The surface covered by this binder was made of two helical stretches and the strands and loops beside them, mixing small nonpolar side chains with serines, lysines and acidic residues. It belonged to nucleoside 2-deoxyribosyltransferase from Pseudovibrio, and the binder was a nanobody of 114 residues. None of the designs was made or assayed, so every structure and outcome here is a prediction.

The target sequence: MARILIAPTTSKSVKDKLSKLLRDENHAVIDSNKNALDWSDVDPAYSNWTPQEAMSSLLEDTAVKSAYADLERDMRSADACLLFFPASQDAALMAGWFVAHQKNVVGVVSGNGNLPTLAFMTTDLCLNVDEVVEAFSGR

The starting nanobody: QVQLVESGGGLVQAGGSLRLSCAASGSTFRILLTGWYRQAPGKQRELVAAITSGGRKLYADSVKGRFTLSRDNAKNTVYLQMNSLKPEDTAVYYCNVVQYGDYWGQGTQVTVSS

Co-folded model of the target and the binder:
């Protein structure tokens, strides 16, 4: 049994389906969606922030601090991260955090194009969801 | 791009059966997951069933034992056989595929009368 955190992905339905599939295989999937930050709730003009404004939001806003605290708790409680390529900045940082803490990163190639050379840092690299299930087998 | 066309919805008595079809066309290479969601009035869209490219199937707990997925690869079509239908199964049923992102059909209405 593994405790799995699914990194941010372009498909919300993949979280639903993979969560169900992995839970049916007796793995725990950490539900991070309940505490996800919506930047438009912080400030609808966030995309136009200067660097100073962006840094002030990070350092001072209670909702931003709370969102990170919840995410960090989830990351520390997980045994593995499931990462989809191509990855967003947040997904890549999360995967790097897992690698640095000697936790597993299972990567899935979901898009066309080249992979980053740092994909070698993943513990498993899968071409499809069936290989993801196999990568967690016996864990 | 993937285009999805659902069919097979309709009105049926409780205890009856329906078979939904989802035909995929366009760029169907590297579909990771195909599945069905449903949305009843005033409720959130919920996962019903899905199938992986390798044929692994999953079902929501509320439909296990009553609904069965199958796939015809030659036709790029996924079927949802819905047996022992209940009034609470009444919803619009949407086909969904995961490729790079999500693709959705326009939905087919299923109505189960008591």
């Amino acid at each position: 049994m593994a405790r799995i955190l699914i990194a941010p992905t372009t498909s919300k339905s993949v979280k639903d389906k993979l969560s169900k599939l992995l839970r049916d295989e007796n793995h725990a999937v950490i539900d991070s969606n309940k505490n996800a930050l919506d930047w438009s709730d912080v400030d609808p003009a966030y995309s136009n922030w200067t660097p100073q404004e962006a840094m002030s939001s990070l350092l001072e806003d209670t909702a931003v601090k709370s969102a990170y605290a919840d995410l960090e708790r989830d990351m520390r409680s997980a045994d593995a991260c499931l990462l989809f390529f191509p990855a967003s900045q947040d997904a890549a940082l999360m995967a790097g955090w897992f690698v640095a803490h000697q936790k597993n990163v299972v990567g899935v190639v979901s898009g066309n194009g080249n992979l980053p050379t740092l994909a070698f840092m993943t513990t498993d690299l899968c071409l499809n969801v069936d290989e993801v299930v196999e990568a967690f087998s016996g864990r | 791009q993937v285009q999805l066309v659902e069919s097979g919805g309709g009105l049926v008595q409780a205890g009856g059966s329906l078979r939904l079809s989802c035909a995929a066309s366009g760029s169907t290479f590297r579909i990771l997951l195909t599945g069905w969601y449903r949305q009843a009035p005033g409720k959130q869209r919920e996962l019903v069933a899905a199938i992986t490219s390798g044929g692994r199937k999953l079902y929501a707990d509320s439909v296990k034992g009553r609904f069965t997925l199958s796939r015809d690869n030659a036709k790029n079509t996924v079927y949802l056989q819905m047996n022992s239908l209940k009034p609470e199964d009444t919803a619009v049923y949407y086909c969904n595929v995961v490729q790079y992102g999500d693709y959705w059909g326009q939905g087919t209405q299923v109505t189960v009368s008591s």

Residues are numbered sequentially along each chain, without an antibody numbering scheme. At the outset, the nanobody met the target with its three variable loops, CDR1, CDR2 and CDR3, and with part of its framework. Each round made substitutions in the best design so far, which we will call the baseline.

## Round 1: Leu58

Asparagine in place of Leu58, in CDR2, came out behind in the prediction. The leucine had rested against the target's Lys17, Lys20 and Leu21. Lysines have long hydrocarbon stems, so a short polar amide probably suited this patch less well, although the variant could not be placed reliably on the target.

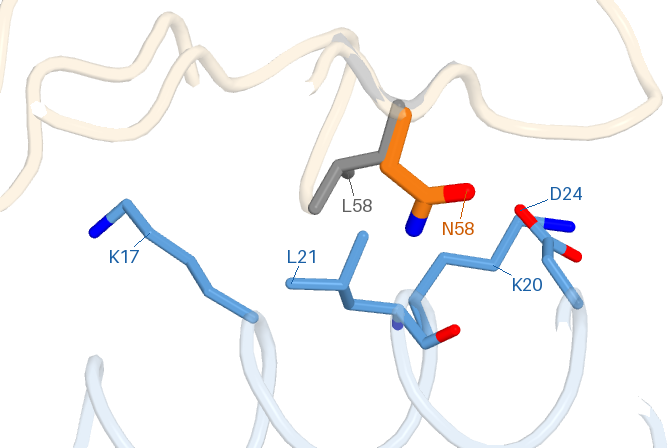
Asparagine (orange) in place of Leu58 (gray), overlaid on the baseline pose, with target Lys17, Lys20, Leu21 and Asp24 in blue. These views use one predicted model apiece and draw its polar contacts as dashes; the text follows the consensus of the predictions, so the two can differ.

## Round 2: Ala50

With glycine in place of Ala50, the modelled interaction got weaker. This CDR2 alanine had touched the target's Lys17, and the variant's binding position was uncertain. Losing the methyl group may have left a gap or loosened the backbone.

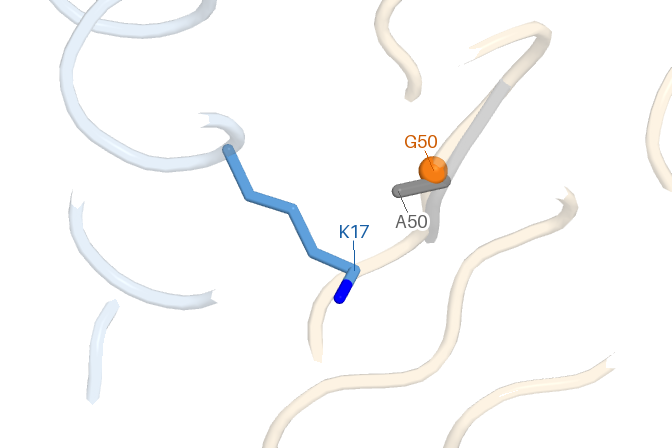
Glycine in place of Ala50, overlaid on the baseline pose beside target Lys17.

## Round 3: Gly54

Histidine in place of Gly54 was predicted to impair binding. The glycine's backbone had hydrogen-bonded to the target's Asp130. No dependable arrangement emerged for the variant, but glycine allows turns that other residues resist, and CDR2 may have needed that freedom.

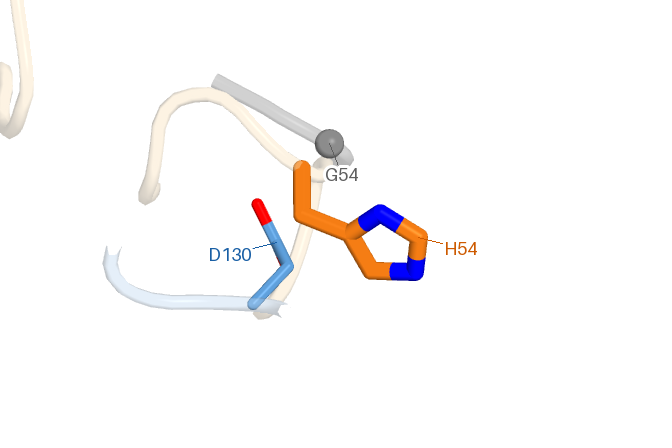
Histidine in place of Gly54, superimposed on the baseline pose near target Asp130.

## Round 4: Leu33 and Arg56

Valine in place of Leu33, together with tyrosine in place of Arg56, scored below the baseline. In CDR1, Leu33 had contacted the target's Lys17 and Val129. In CDR2, Arg56 had lain against target Val133 and formed salt bridges with Asp130 and Glu134. Shorter reach or lost charge could have been responsible, but the new contacts were uncertain and the two effects could not be separated.

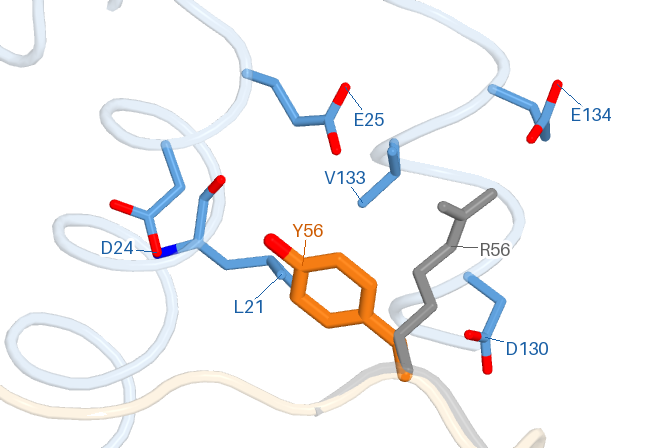
Tyrosine in place of Arg56, overlaid on the baseline pose near target Leu21, Glu25, Asp130, Val133 and Glu134.

## Round 5: Leu32

Tryptophan in place of Leu32 was expected to reduce affinity. This CDR1 leucine had sat against the target's Ser110 and Asn128. The double ring may have been too bulky, though the modelled complex was too uncertain to show that.

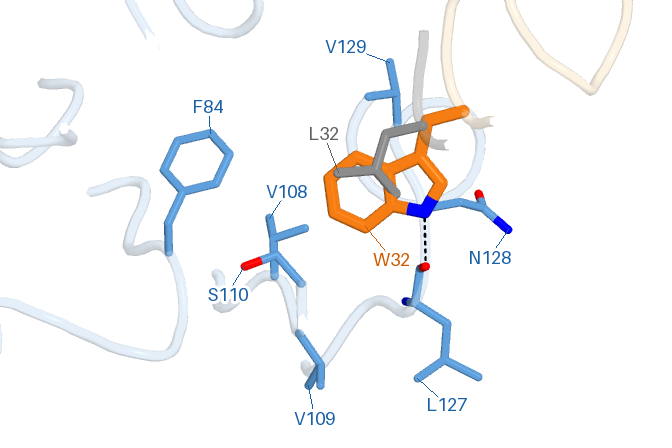
Tryptophan in place of Leu32, with target residues including Phe84, Ser110 and Asn128.

## Round 6: Gly101

Arginine in place of Gly101, in CDR3, came out far ahead in the prediction. The glycine had only grazed the target's Thr10, and the arginine merely brushed Thr10 and Ser11. Elsewhere, the binder's Phe29 gained contact with target Asn112, and its Asp102 gained a hydrogen bond to the backbone of target Ser13.

The arginine's own contacts hardly explained so large a gain, and a change in the loop's preferred shape was one possible cause. This design became the baseline.

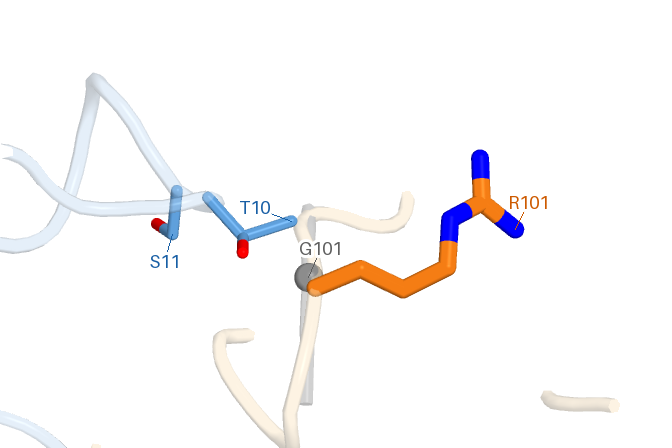
Arginine in place of Gly101, beside target Thr10 and Ser11.

## Round 7: Tyr59

Arginine in place of Tyr59 scored far below the new baseline. Both residues hydrogen-bonded to the target's Lys20 through the CDR2 backbone. However, the binder's Arg30 lost its bond to the backbone of target Val109, and its Leu47 left target Asp16. A wider shift may have outweighed the relief of separating two positive charges, binder Lys64 and target Lys20. The tyrosine stayed.

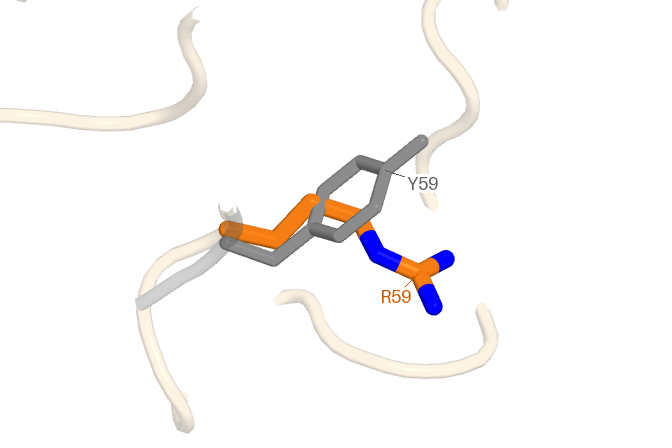
Arginine in place of Tyr59, with no target residue near enough to be drawn.

## Round 8: Phe29 and Gln99

Aspartate in place of Phe29, combined with isoleucine in place of Gln99, was predicted to improve binding. In CDR1, the aspartate gave up the phenylalanine's contact with target Asn112 and found no lasting partner. In CDR3, the glutamine had skimmed target Ser110, and the isoleucine skimmed Ser110 and Gly111. The binder also lost Arg56's packing against target Asp130, though not their salt bridge, and Tyr59's bond to target Lys20.

These contacts did not account for the gain, and neither substitution could be credited alone. Both joined Arg101 in the baseline.

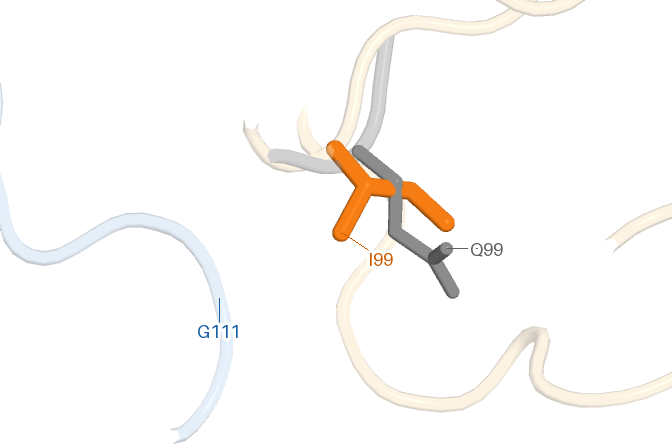
Isoleucine in place of Gln99, next to target Gly111.

## Round 9: Arg30 and Tyr100

Glycine in place of Arg30 and tryptophan in place of Tyr100 together weakened the modelled interaction. Arg30 had reached from CDR1 to hydrogen-bond with the target backbone at Val109 and Leu127, whereas glycine made no stable contact. In CDR3, the tyrosine's packing against target Gly111 gave way to a backbone hydrogen bond with target Thr10. Losing the arginine's bonds was a plausible cost, but it was not tested alone.

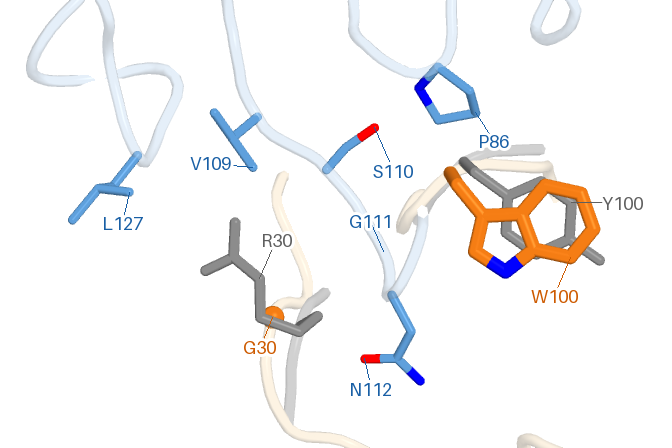
Glycine in place of Arg30 and tryptophan in place of Tyr100, with target residues including Val109, Gly111 and Leu127.

## Round 10: Arg56

Tyrosine in place of Arg56, now by itself, was expected to reduce affinity sharply. The arginine had paired with the target's Asp130 and leaned on Val133. The tyrosine lay instead against target Leu21 and Glu25, hydrogen-bonding to the latter, while binder Leu58 lost contact with target Lys17. The new contacts apparently could not replace a positive charge beside an acidic patch.

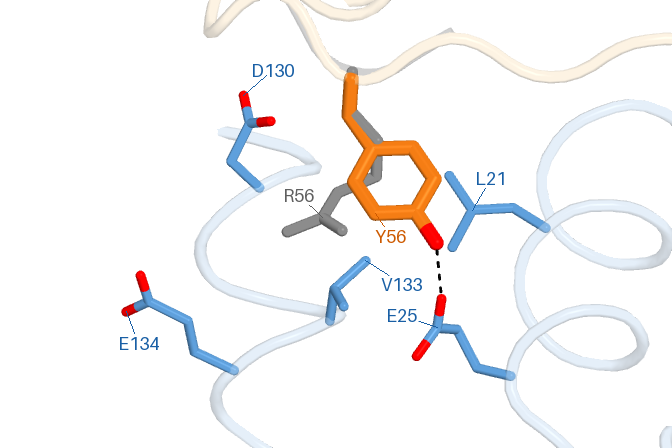
Tyrosine in place of Arg56, among target Leu21, Glu25, Asp130, Val133 and Glu134.

## Round 11: Ser53

Lysine in place of Ser53 fell far behind in the prediction. This CDR2 serine had lightly touched the target's Asn128 and Asp130, and the lysine only grazed Asp130, forming no salt bridge. Binder Arg30 lost its bond to target Leu127, but other bonds appeared, leaving the size of the drop unexplained. Simply putting a positive charge near an acid was not enough.

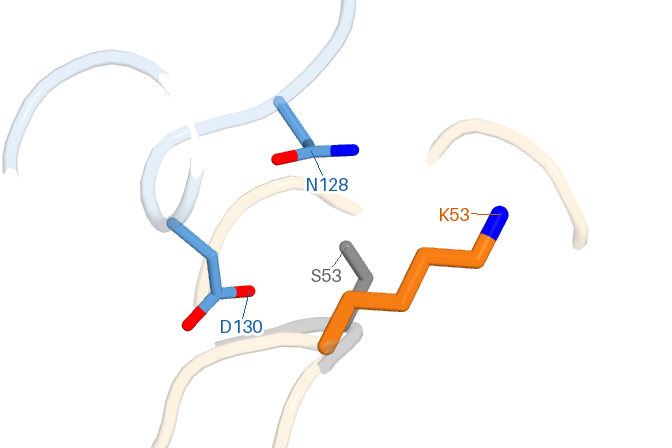
Lysine in place of Ser53, near target Asn128 and Asp130.

## Round 12: Tyr100 and Asp102

With arginine in place of Tyr100 and threonine in place of Asp102, the modelled interaction got much weaker. Tyr100 had rested on the target's Gly111, while Asp102 had hydrogen-bonded to target Ser11 and Ser13 and to the backbone of Lys12 and Ser13. Aspartate suits the start of a helix, where backbone amides lie exposed. Its loss was a likely cause, though the paired change and an unreliable pose left that open.

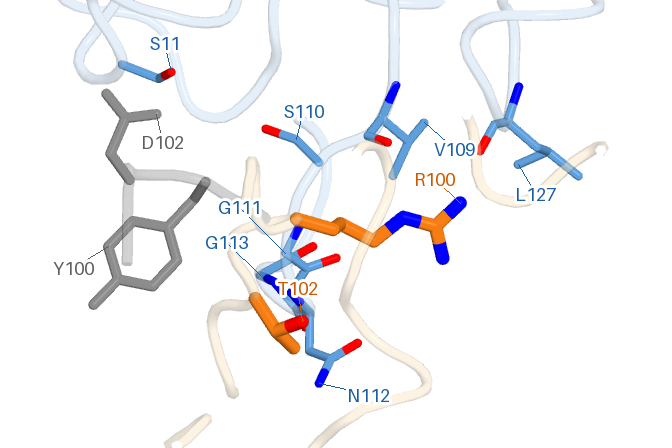
Arginine in place of Tyr100 and threonine in place of Asp102, overlaid on the baseline pose near target Ser11, Ser110 and Gly111.

## Round 13: Val98

Methionine in place of Val98, in CDR3, scored far below the baseline. Both side chains contacted the target's Val14. Despite some new contacts elsewhere, binder Asp102 lost its bonds to the target backbone at Lys12 and Ser13, as did binder Arg30 at Leu127. The longer side chain may have nudged these partners out of alignment.

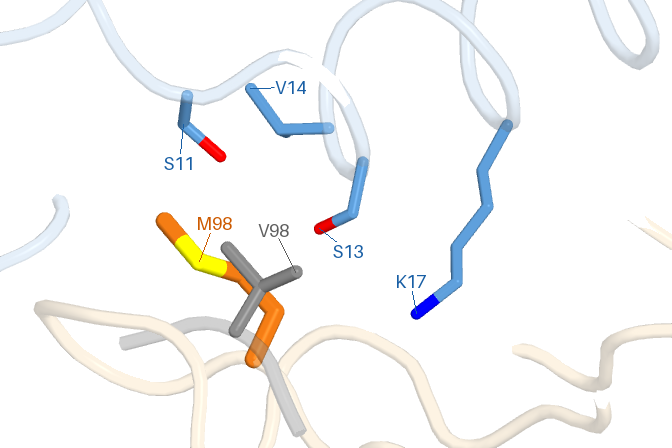
Methionine in place of Val98, with target Ser11, Ser13, Val14 and Lys17.

## Round 14: Tyr100

Asparagine in place of Tyr100 came out about level in the prediction. Packing against the target's Gly111 was exchanged for a backbone hydrogen bond to its Thr10. Meanwhile, binder Arg30 picked up contact with Gly111, and binder Leu32 left target Phe84. The aromatic ring therefore seemed dispensable, but the baseline kept its tyrosine.

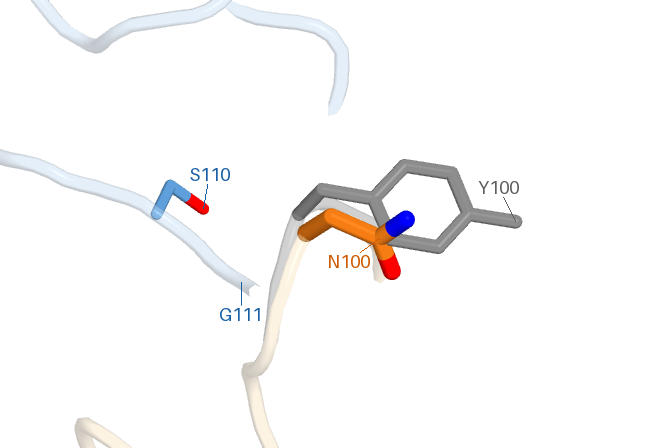
Asparagine in place of Tyr100, beside target Ser110 and Gly111.

## Round 15: Arg30 and Tyr100

Isoleucine in place of Arg30, with leucine in place of Tyr100, was predicted to impair binding severely. The variant had no trustworthy placement, but an isoleucine side chain cannot reproduce arginine's hydrogen bonds to target Val109 and Leu127. Since the tyrosine's contact with target Gly111 had seemed replaceable, suspicion fell on losing Arg30, without clearing the leucine.

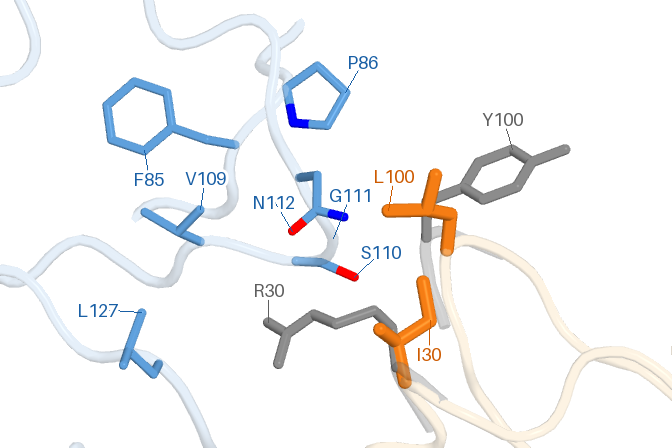
Isoleucine in place of Arg30 and leucine in place of Tyr100, with target residues including Val109, Gly111 and Leu127.

## Round 16: Asn96 and Asp102

Glycine in place of Asn96, alongside glutamate in place of Asp102, came out far behind in the prediction. From CDR3, Asn96 had hydrogen-bonded to the target's Ser13 and Lys17, and Asp102 to the start of the same helix. The new contacts could not be established. Glutamate preserved the charge, so its extra length, the missing asparagine, or both may have mattered.

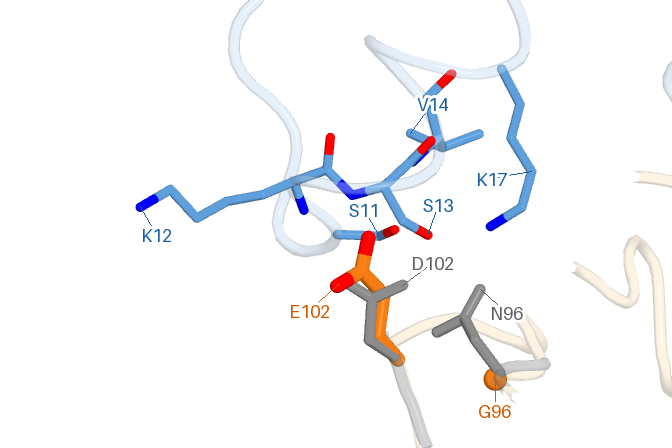
Glycine in place of Asn96 and glutamate in place of Asp102, superimposed on the baseline pose near target Ser11, Lys12, Ser13 and Lys17.

## Round 17: Leu33

Phenylalanine in place of Leu33 scored below the baseline. The ring kept the leucine's contacts with the target's Lys17 and Val129. However, the binder's framework Tyr37 traded target Ser13 and Asp16 for a hydrogen bond to Lys17, and its Arg30 lost target Leu127. The added bulk seemed to fit only by disturbing other contacts.

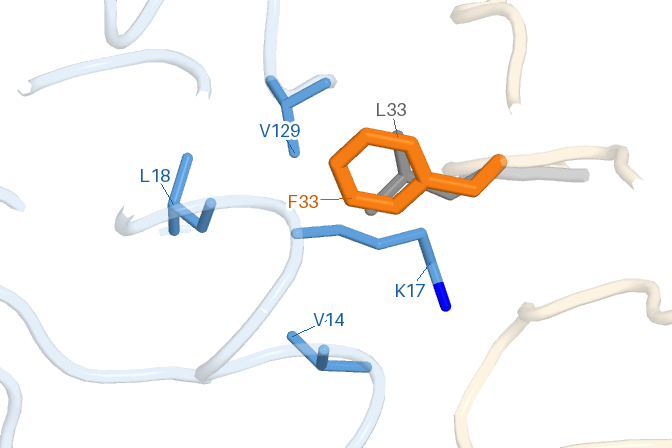
Phenylalanine in place of Leu33, among target Val14, Lys17, Leu18 and Val129.

## Round 18: Thr52

Leucine in place of Thr52 was expected to reduce affinity greatly. This CDR2 threonine had both nestled against the target's Val129 and hydrogen-bonded to Asp130. Leucine, larger and lacking a hydroxyl, probably could not fill that double role, although its position on the target remained unresolved.

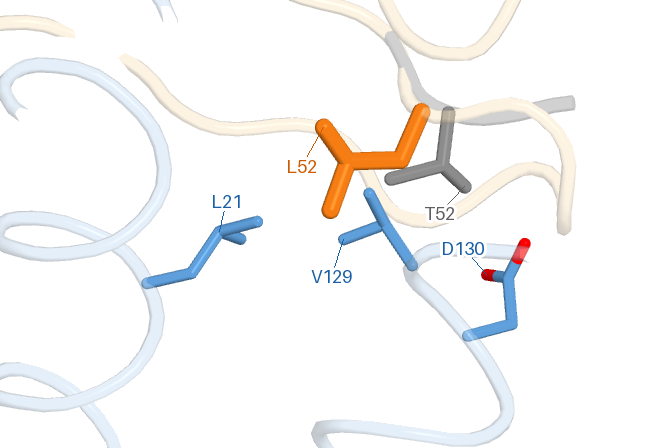
Leucine in place of Thr52, overlaid on the baseline pose with target Leu21, Val129 and Asp130.

## The best design and its lessons

The best design came from round 8, with aspartate in place of Phe29, isoleucine in place of Gln99 and arginine in place of Gly101. It finished far ahead of the start in the prediction, and its interface was modelled with moderate confidence.

Its sequence: QVQLVESGGGLVQAGGSLRLSCAASGSTDRILLTGWYRQAPGKQRELVAAITSGGRKLYADSVKGRFTLSRDNAKNTVYLQMNSLKPEDTAVYYCNVVIYRDYWGQGTQVTVSS

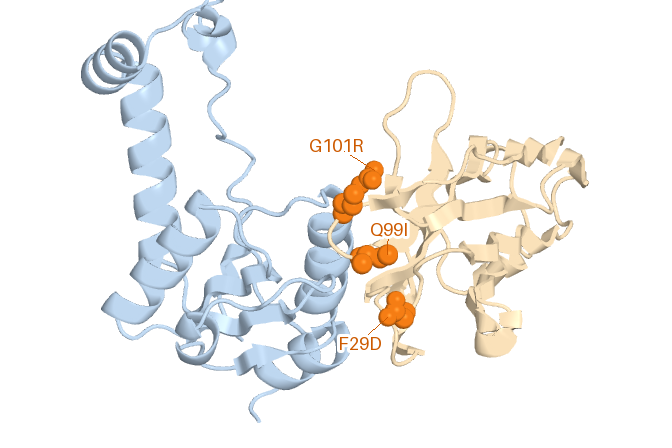
The whole final complex, with the target pale blue, the binder pale orange and the side chains that differ from the start as orange spheres.

The gains came at lightly contacting positions, for reasons the contacts left unclear. Within the interface, the predictions favored keeping three sets of polar residues on the binder. Thr52, Gly54 and Arg56 offered a hydroxyl, a backbone bond and a positive charge to the target's Asp130. Asn96 and Asp102 supplied short hydrogen-bonding side chains around target Ser13, and Arg30 reached the target backbone at Val109 and Leu127. These last two sets were changed only in paired substitutions, so the case for them was less direct.

For packing, the predictions favored modest nonpolar side chains at the binder's Leu32, Leu33, Ala50, Leu58 and Val98, facing the target's Phe84, Val129, Val14, Leu21 and lysine stems. They argued against enlarging binder positions 32, 33, 52, 54 and 98, trimming position 50, making position 58 polar, neutralizing position 56, or adding positive charge at 53 or 59.